Editing an antibody Fv against a bacterial GST N-terminal domain protein

The target is a bacterial GST N-terminal domain-containing protein, and the sequence here may be just one domain of it. The site is mostly loops, bordered by parts of helices and a strand, and it mixes hydrophobic, polar and charged side chains.

Target sequence: MLDLYILETCPYSIKVMNYFDEHNISYNKKDITKTENLEKLIKLGGERQVPFLHDTDDDTSMYESDDIIEYVKNKK

Starting antibody Fv: VH: EVQLVESGAEVKKPGSSVKVSCKASGYTFKNYSIHWVRQAPGQGLEWMGGIITIFDKAYYAQKFQGRVTITADESTSTAYMELSSLRSEDTAVYYCARSDPRRFGYFDVWGQGTTVTVSS VL: QSALTQPASVSGSLGQSVTISCTGTSSNSGLFNFVSWYQQHPGKAPNLMIYETKRASGVSNRFSGSKSGNTASLTISGLQAEDEADYYCSSLLDQYTRVFGGGTKLTVL

Co-folded model of the target and the binder:
């Protein structure tokens, strides 16, 4: 399952969410203004930065909107 | 060198409008949001609103909803704040400030401030 | 009133330390993870000092930020005369809205 850590006013977070919505990709939106989501983001990635992806199926995680989009494109 | 340079001081009558400009230089304008913060004489800082410049999408403090319009012109790297229906309590210094939208709500570069005086 | 509460004033002697508090409401406690601190001298624009717990570029290591629960703190050690200024905390109120504390005037004795 794809967990996408976001802030709604971040244009790079919006870019990833638009790509996921346009391609009917299922994901969980993780609002980092909630403490539990922010803490998980930092634990997994080490940086206070969005967007961040955590694929819970294989425990893959990454920053950077373009890398996130490329990862999902290649996941078949 | 990153800079925000605001337009000059304004003297306005009650009921009129003011439009303050904020010209950015030294960085890629569309990568940062621009926010407007005012300070009445002897008072604290008050956030008015901001704009996500790449989408030209503005957000406003509830207090100012309906009276303030924030816009951006990427071709000139300039943000604008227009406040309408001016009253004497709108007398303040108006600052623009930039924020990295990826790194959550701190203002790393500020304009010098624009004094707006509203008097009859 | 602001959602962030600061004392109106604090004072300290040259060479000592002072701490300025910034307290949020419990209804928005998660948003308190995004506190920043600004110094403002009379007639000047605010200047970013601390974001979260990190010093902004060029800021003296005499300034430090910390957070515990709903309270963020700015600590200034080795007080100097030029530290006499107004200090503001700021944070998110929601995903869209920013807020400032009421400000704290620091007097150096």
């Amino acid at each position: 399952m794809l967990d996408l850590y976001i802030l709604e006013t971040c244009p790079y977070s919006i870019k990833v969410m638009n790509y996921f919505d346009e391609h009917n990709i299922s994901y969980n939106k993780k609002d980092i203004t909630k403490t539990e989501n922010l803490e998980k983001l930092i634990k997994l990635g080490g940086e206070r930065q969005v967007p961040f992806l955590h694929d819970t199926d294989d425990d893959t995680s990454m920053y950077e909107s373009d890398d996130i989009i490329e990862y999902v494109k290649n996941k078949k | 060198e990153v800079q925000l340079v605001e337009s000059g001081a304004e003297v306005k009558k009650p009921g009129s409008s003011v439009k303050v400009s904020c010209k950015a230089s030294g960085y890629t304008f569309k990568n940062y949001s621009i926010h407007w913060v005012r300070q009445a004489p002897g008072q604290g800082l008050e956030w008015m609103g901001g704009i996500i410049t790449i989408f030209d999408k503005a957000y406003y403090a509830q207090k100012f909803q309906g009276r303030v319009t924030i816009t951006a012109d990427e071709s000139t790297s300039t943000a604008y704040m227009e406040l309408s229906s001016l009253r004497s309590e709108d007398t303040a210094v108006y600052y623009c400030a930039r924020s990295d939208p990826r790194r959550f709500g701190y203002f790393d570069v500020w304009g010098q401030g624009t004094t707006v005086t509203v008097s009859s | 009133q602001s959602a962030l509460t600061q004392p109106a004033s604090v004072s300290g002697s040259l060479g000592q330390s002072v701490t300025i508090s910034c307290t949020g409401t419990s209804s928005n406690s998660g948003l308190f993870n995004f506190v920043s601190w600004y110094q403002q001298h009379p007639g000047k624009a605010p200047n970013l000092m601390i974001y979260e717990t990190k010093r902004a570029s060029g800021v003296s290591n005499r300034f430090s930020g910390s957070k515990s629960g709903n309270t963020a703190s700015l600590t200034i050690s080795g007080l100097q005369a030029e530290d006499e200024a107004d200090y503001y905390c700021s944070s998110l109120l929601d995903q869209y809205t920013r807020v400032f504390g009421g400000g704290t005037k620091l007097t150096v004795l």

All structures and changes in binding here come from computation, not experiment. Numbering is sequential along each chain and follows no antibody scheme. Binder residues are marked VH or VL, and all others belong to the target.

At the start, VH Ile52, VH Ile54, VH Phe55 and VH Pro101 gather around target Pro11. VL Phe34 rests against Ile32, Thr33 and Leu38, and VL Glu52 forms a salt bridge with Arg48.

The first variant has glutamine in place of VH Phe104 and tyrosine in place of VL Gln95, which presumably makes it inferior to the starting design at binding the target. VH Phe104 lay against Ile32, Arg48, Gln49 and Val50, while VL Gln95 hydrogen-bonded to Glu8, Thr9 and Asp31. The variant cannot be placed reliably on the target, so its new contacts are unknown and either edit could be responsible.

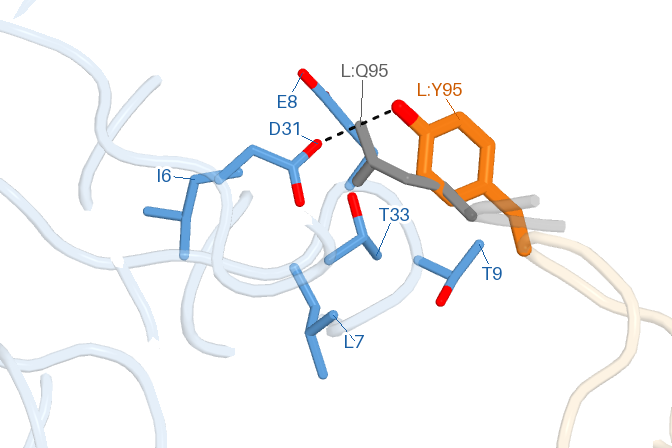
Tyrosine in place of VL Gln95 near target Glu8, Thr9 and Asp31, with the old side chain gray, the new one orange and target residues blue. Dashes in these pictures mark polar contacts in a single prediction; the text goes by what most predictions agree on, which may be fewer bonds.

Next come threonine in place of VH Lys57 and aspartate in place of VL Gly30, and here the pair raises predicted binding. VH position 57 has no steady contact before or after. VL Gly30 only grazed Thr33 and Thr35, whereas the aspartate lies against Lys34 and hydrogen-bonds to the side chain and backbone of Thr35. A carboxylate beside these donors is the likelier source of the gain, though it is not tested alone. Both edits are carried forward.

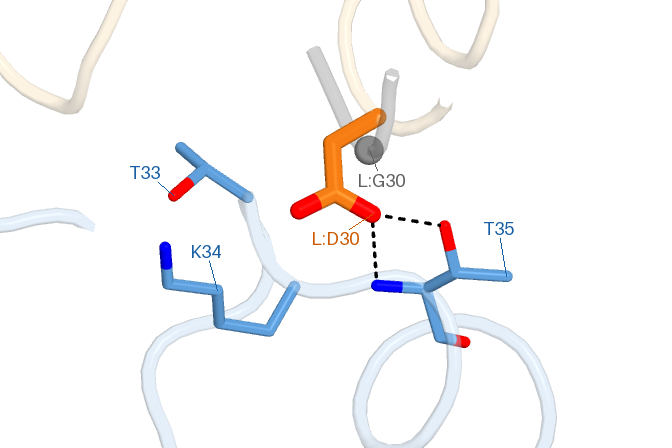
Aspartate in place of VL Gly30, with target Thr33, Lys34 and Thr35.

Threonine in place of VH Pro101, with proline in place of VL Phe34, is expected to lower affinity sharply. VH Pro101 touched Cys10 and Pro11, and VL Phe34 covered Ile32, Thr33 and Leu38. No dependable pose emerges. Losing an aromatic ring and constraining the VL loop could be costly, but that is inference from chemistry alone.

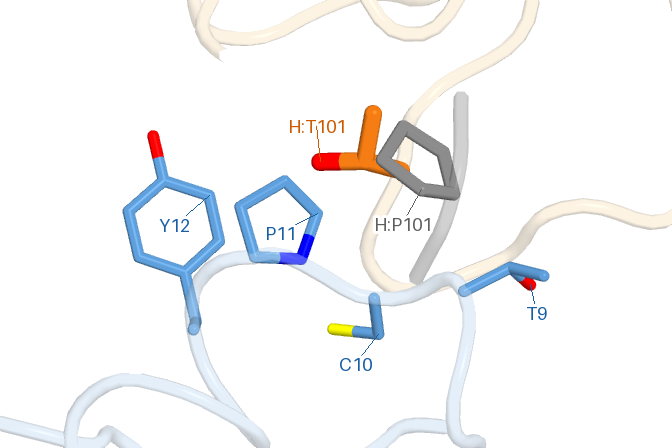
Threonine in place of VH Pro101, with target Cys10, Pro11 and Tyr12.

By the model's reckoning, the variant with arginine in place of VH Pro101 and histidine in place of VL Arg98 is a much weaker binder than the best design so far. VL Arg98 had no steady target contact. A long, charged side chain may fit poorly beside Cys10 and Pro11, but the complex is too uncertain to show this.

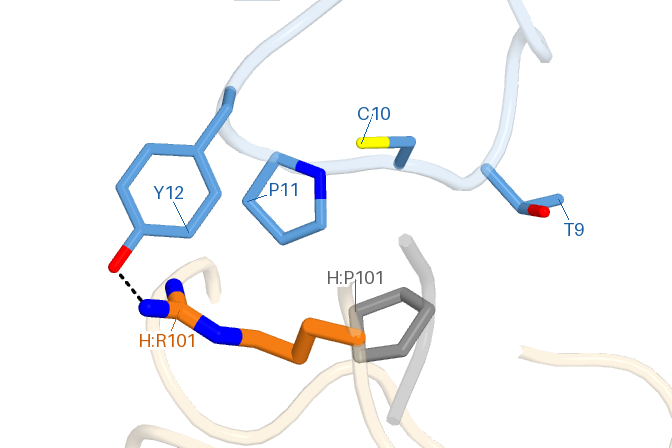
Arginine in place of VH Pro101, with target Cys10, Pro11 and Tyr12.

Valine in place of VH Pro101 and isoleucine in place of VH Phe104 make the binder far superior in predicted binding. The valine touches Pro11 and Tyr12, where proline touched Cys10 and Pro11. The isoleucine trades packing against Ile32 and Arg48 for Leu7, and its backbone hydrogen-bonds to Arg48. Between them, VH Arg103 gains a backbone hydrogen bond to Arg48 and settles against Arg48 and Gln49.

The branched side chains seem to let this loop, CDR-H3, seat its backbone against the target. That apparently outweighs losses elsewhere, including the backbone hydrogen bond from VL Asn33 to Arg48. The credit belongs to the pair, and both edits are kept.

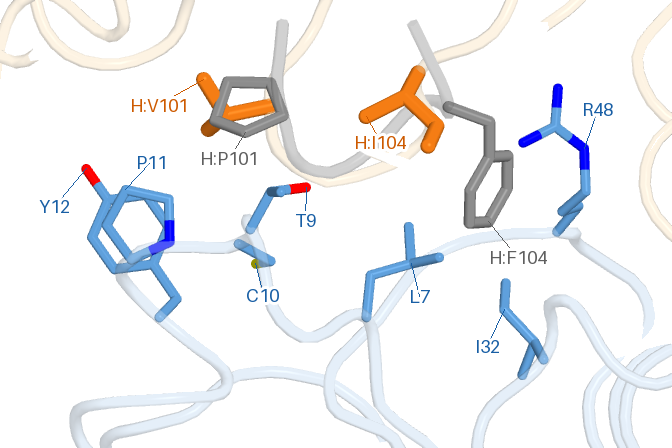
Valine in place of VH Pro101 and isoleucine in place of VH Phe104, with target Leu7, Pro11, Tyr12, Ile32 and Arg48.

With threonine in place of VH Ile52 and tyrosine in place of VL Asp30, modelled binding falls steeply. VH Ile52 packed against Thr9 and Pro11, but the smaller threonine hardly reaches Pro11. The tyrosine lies on Thr33, giving up the aspartate's contacts with Lys34 and Thr35. VH Arg103 also loses its backbone bond to Arg48, so the cost may be spread across the interface.

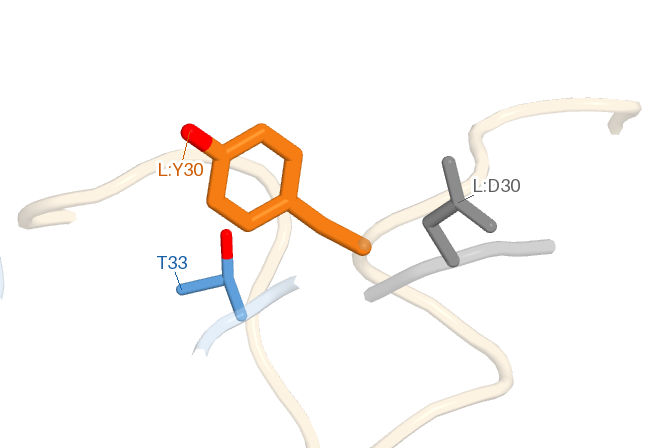
Tyrosine in place of VL Asp30 near target Thr33, with the old binder laid onto the new pose.

Serine in place of VL Asp30 and leucine in place of VL Gln95 are expected to lower affinity. The serine merely brushes Thr33, leaving Lys34 and Thr35. VL Gln95 hydrogen-bonded to Asp31 and the backbone of Glu8 and Thr9, which a leucine side chain cannot do, and the leucine just rests on Thr9. Both edits remove polar contacts, and VH Arg103 lets go of Arg48 as well.

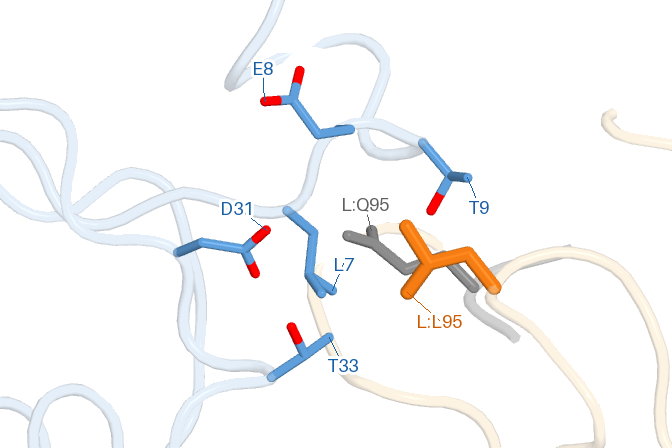
Leucine in place of VL Gln95, with target Glu8, Thr9 and Asp31.

The variant with phenylalanine in place of VH Arg103 and arginine in place of VL Gln95 is computed to be a far weaker binder. VH Arg103 made a salt bridge with Glu47 and a hydrogen bond to Gln49, neither possible for a phenyl ring. Arginine may also be too long for the place VL Gln95 occupied. Without a trustworthy pose, both explanations remain guesses.

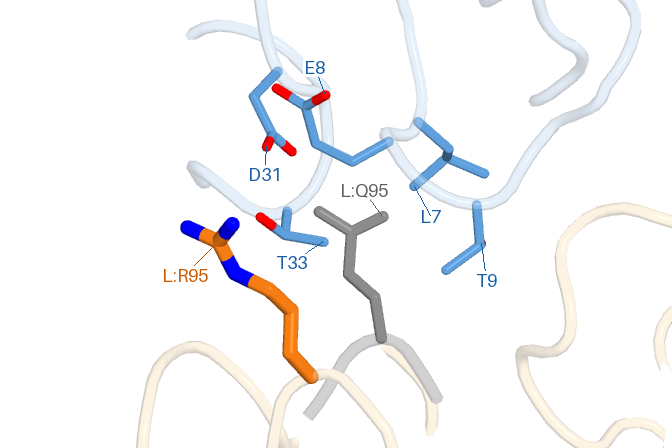
Arginine in place of VL Gln95 near target Glu8, Thr9 and Asp31, with the variant laid onto the earlier design's pose.

In terms of predicted binding, isoleucine in place of VH Phe55 and glutamate in place of VL Gln95 leave the binder on par with the best design so far. The isoleucine only skims Pro11, where the ring covered Pro11 and Ile14, though VH Ile54 picks up Tyr12. Glutamate, shaped like glutamine, keeps the bonds to the Glu8 and Thr9 backbone and adds packing against Leu7 and Thr9, but puts a like charge near Asp31. Gains and losses may cancel, and neither edit is kept.

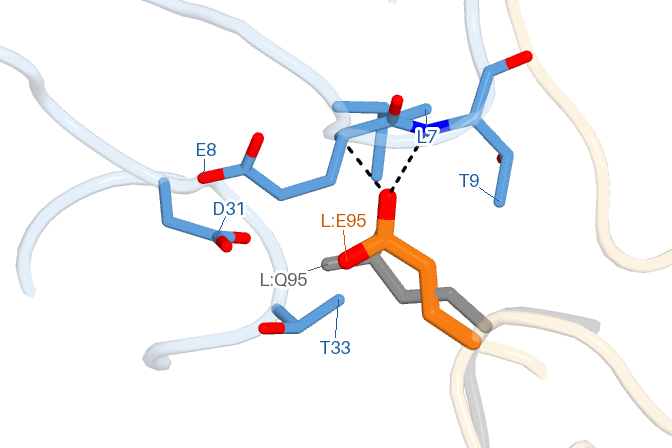
Glutamate in place of VL Gln95, with target Leu7, Glu8, Thr9 and Asp31.

Isoleucine in place of VH Phe55 appears again, now with proline in place of VL Gln95, and here predicted binding drops a long way. The isoleucine again makes only faint contact, while the proline grazes Thr9 and Thr33 and makes none of glutamine's hydrogen bonds. This variant differs from the previous one only at VL position 95, so the gap between them belongs to proline, probably through lost bonds or an altered loop shape.

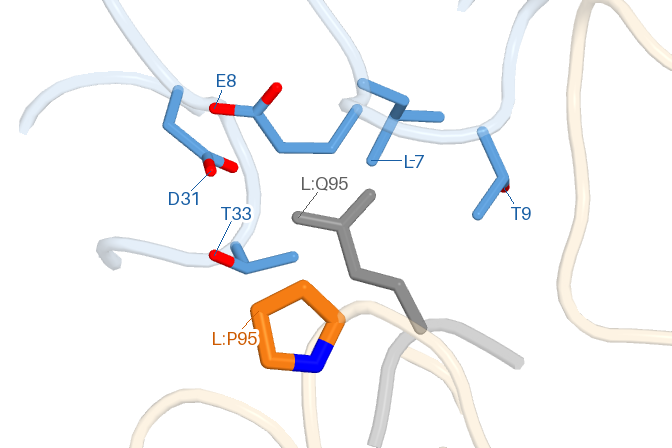
Proline in place of VL Gln95, with target Glu8, Thr9, Asp31 and Thr33.

Asparagine in place of VH Arg102 and isoleucine in place of VL Gln95 are expected to reduce affinity. The asparagine keeps the backbone-to-backbone hydrogen bond with Val50 but loses arginine's packing against Tyr12 and Gln49. The isoleucine touches Glu8, Thr9 and Thr33 without hydrogen bonding, which suggests that packing alone is a poor substitute there, although either edit could contribute.

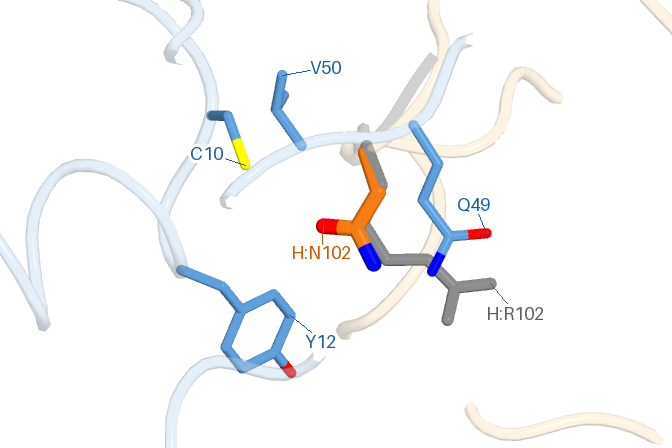
Asparagine in place of VH Arg102, with target Tyr12, Gln49 and Val50.

Proline in place of VH Val101 and glycine in place of VL Asp30 restore two starting residues and, by the model's reckoning, give a much weaker binder. The proline keeps Pro11 but loses Tyr12, and the glycine loses Lys34 and the bond to Thr35. VH Arg103 parts from both Glu47 and Arg48. VH Ile104 is still present, so it seems unable to hold the loop's newer arrangement by itself.

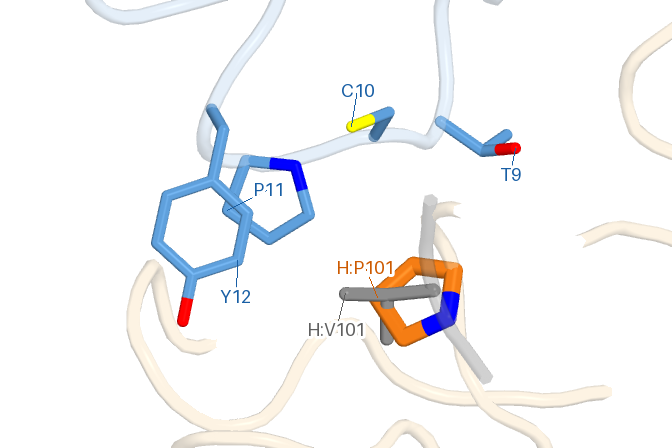
Proline in place of VH Val101, with target Pro11 and Tyr12.

Aspartate in place of VL Asn33 and tryptophan in place of VL Tyr96 make the binder far inferior in modelled binding. The aspartate keeps the hydrogen bond to Thr35 but loses Leu38, and the tryptophan sits on Thr9 as tyrosine did. These small local changes hardly explain so large a drop. Farther away, VH Arg103 loses its hold on Arg48 and its packing against Gln49, for no evident reason.

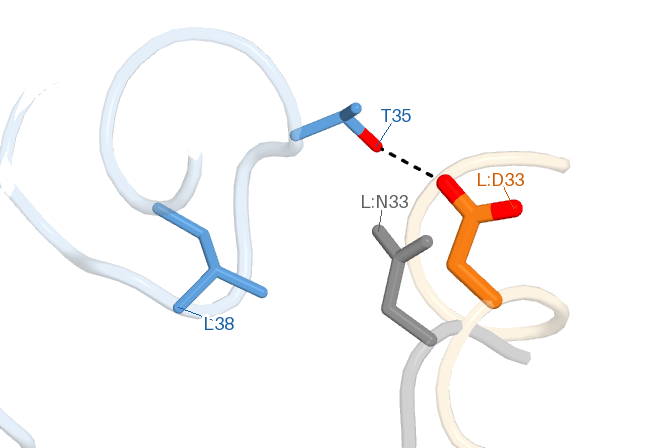
Aspartate in place of VL Asn33, with target Thr35 and Leu38.

Glutamine in place of VH Ile104, together with tryptophan in place of VL Gln95, lowers computed binding. The new glutamine retains the Leu7 contact and the backbone bond to Arg48, and adds a hydrogen bond to Thr9. The tryptophan lies against Glu8, Asp31 and Thr33 but forms no hydrogen bonds, which makes it the likelier cause.

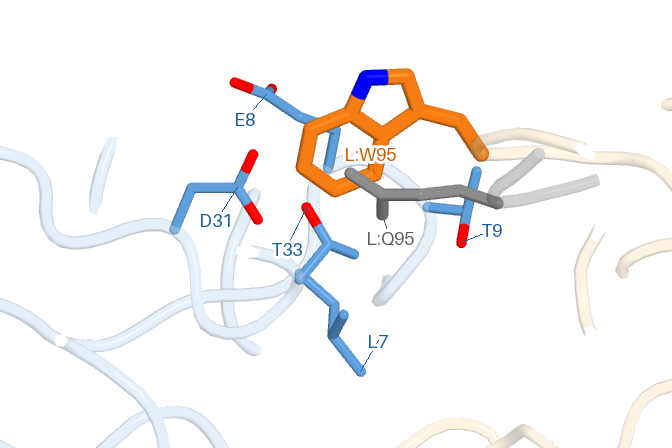
Tryptophan in place of VL Gln95, with target Glu8, Asp31 and Thr33.

Tyrosine in place of VL Asn33 and aspartate in place of VL Glu52 are expected to leave affinity about intact. The tyrosine rests on Thr35 and Leu38 and exchanges a hydrogen bond to Thr35 for one to Glu39. The shorter aspartate still forms the salt bridge with Arg48. Each seems to do roughly its predecessor's job, and the best design so far stays unchanged.

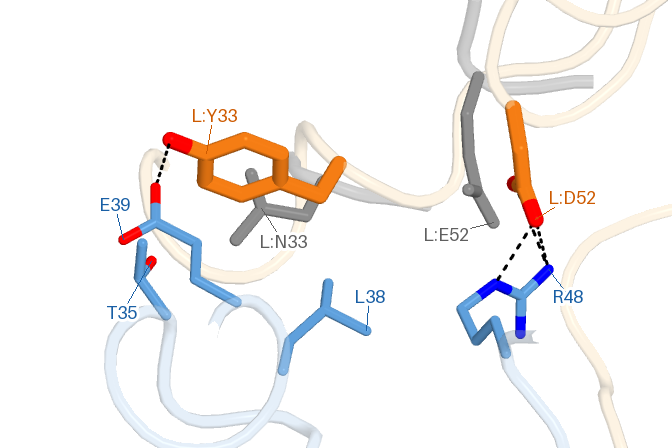
Tyrosine in place of VL Asn33 and aspartate in place of VL Glu52, with target Thr35, Leu38, Glu39 and Arg48.

The variant with threonine in place of VH Phe55 and alanine in place of VH Val101 is predicted to bind far more weakly. The threonine keeps Ile14 but loses Pro11, and the alanine keeps Pro11 but loses Tyr12. VH Arg103 leaves Glu47 and Arg48, much as when proline returned to VH position 101. This suggests that valine's bulk matters, beyond simply not being proline, though the threonine may share the blame.

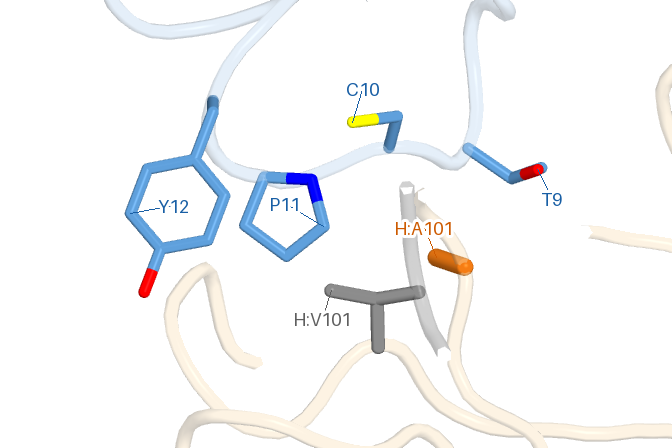
Alanine in place of VH Val101, with target Pro11 and Tyr12.

Glutamate in place of VH Ser99 and glutamate in place of VL Asp30 make the binder superior to the best design so far in predicted binding. VH position 99 has no steady contact either way. VL Glu30 keeps the aspartate's contacts and adds a salt bridge with Lys34 and a bond to the Thr35 backbone, plausibly because its extra methylene extends the carboxylate's reach. VH Arg103 loses its packing against Arg48 but keeps the backbone bond. An indirect effect of VH Glu99 cannot be excluded, and both edits are kept.

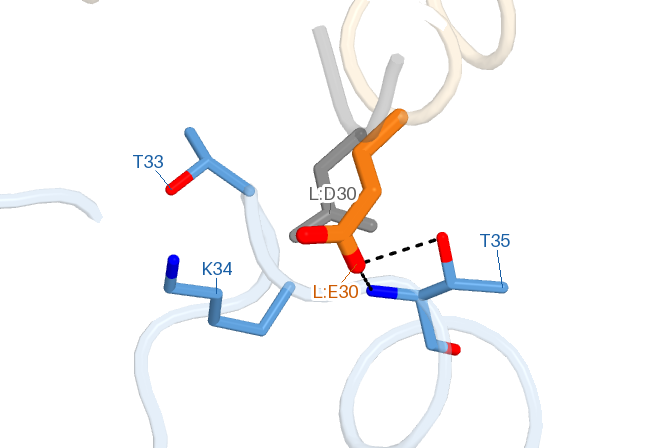
Glutamate in place of VL Asp30, with target Thr33, Lys34 and Thr35.

That variant is the best design overall: VH: EVQLVESGAEVKKPGSSVKVSCKASGYTFKNYSIHWVRQAPGQGLEWMGGIITIFDTAYYAQKFQGRVTITADESTSTAYMELSSLRSEDTAVYYCAREDVRRIGYFDVWGQGTTVTVSS VL: QSALTQPASVSGSLGQSVTISCTGTSSNSELFNFVSWYQQHPGKAPNLMIYETKRASGVSNRFSGSKSGNTASLTISGLQAEDEADYYCSSLLDQYTRVFGGGTKLTVL

It differs from the start by VH Thr57, VH Glu99, VH Val101, VH Ile104 and VL Glu30. It is predicted to bind far better than the starting design, and its interface is modelled with confidence.

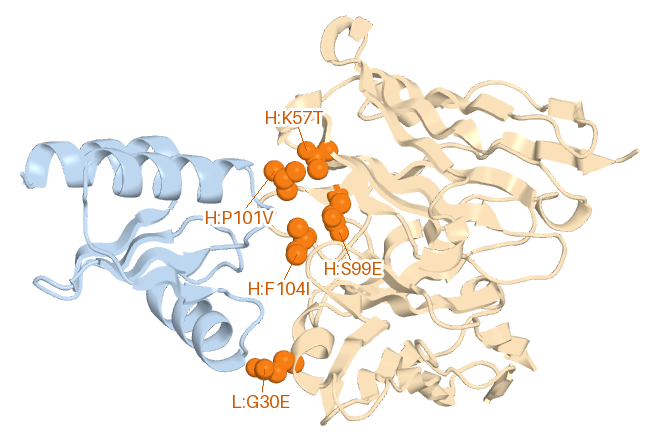
The whole final complex, with the target pale blue, the binder pale orange and side chains that differ from the start as orange spheres.

Against this target, the predictions favor a CDR-H3 whose backbone hydrogen-bonds to Arg48 and Val50. That goes with branched hydrophobic side chains, VH Val101 against Pro11 and Tyr12 and VH Ile104 against Leu7. Between them, VH Arg102 lies on Tyr12 and VH Arg103 reaches Glu47 and Gln49, while VH Ile52 and its neighbours give Pro11 hydrophobic cover. On VL, they favor an acid at position 30 for Lys34 and Thr35, with glutamate in the best design, an acid of either length at position 52 for Arg48, and a glutamine-shaped side chain at position 95 that can hydrogen-bond to the backbone around Glu8.

The predictions go against variants with proline, alanine, threonine or arginine at VH position 101, glycine, serine or tyrosine at VL position 30, and hydrophobic, aromatic, arginine or proline residues at VL position 95. Because the edits come in pairs, these preferences are firmest where several variants agree.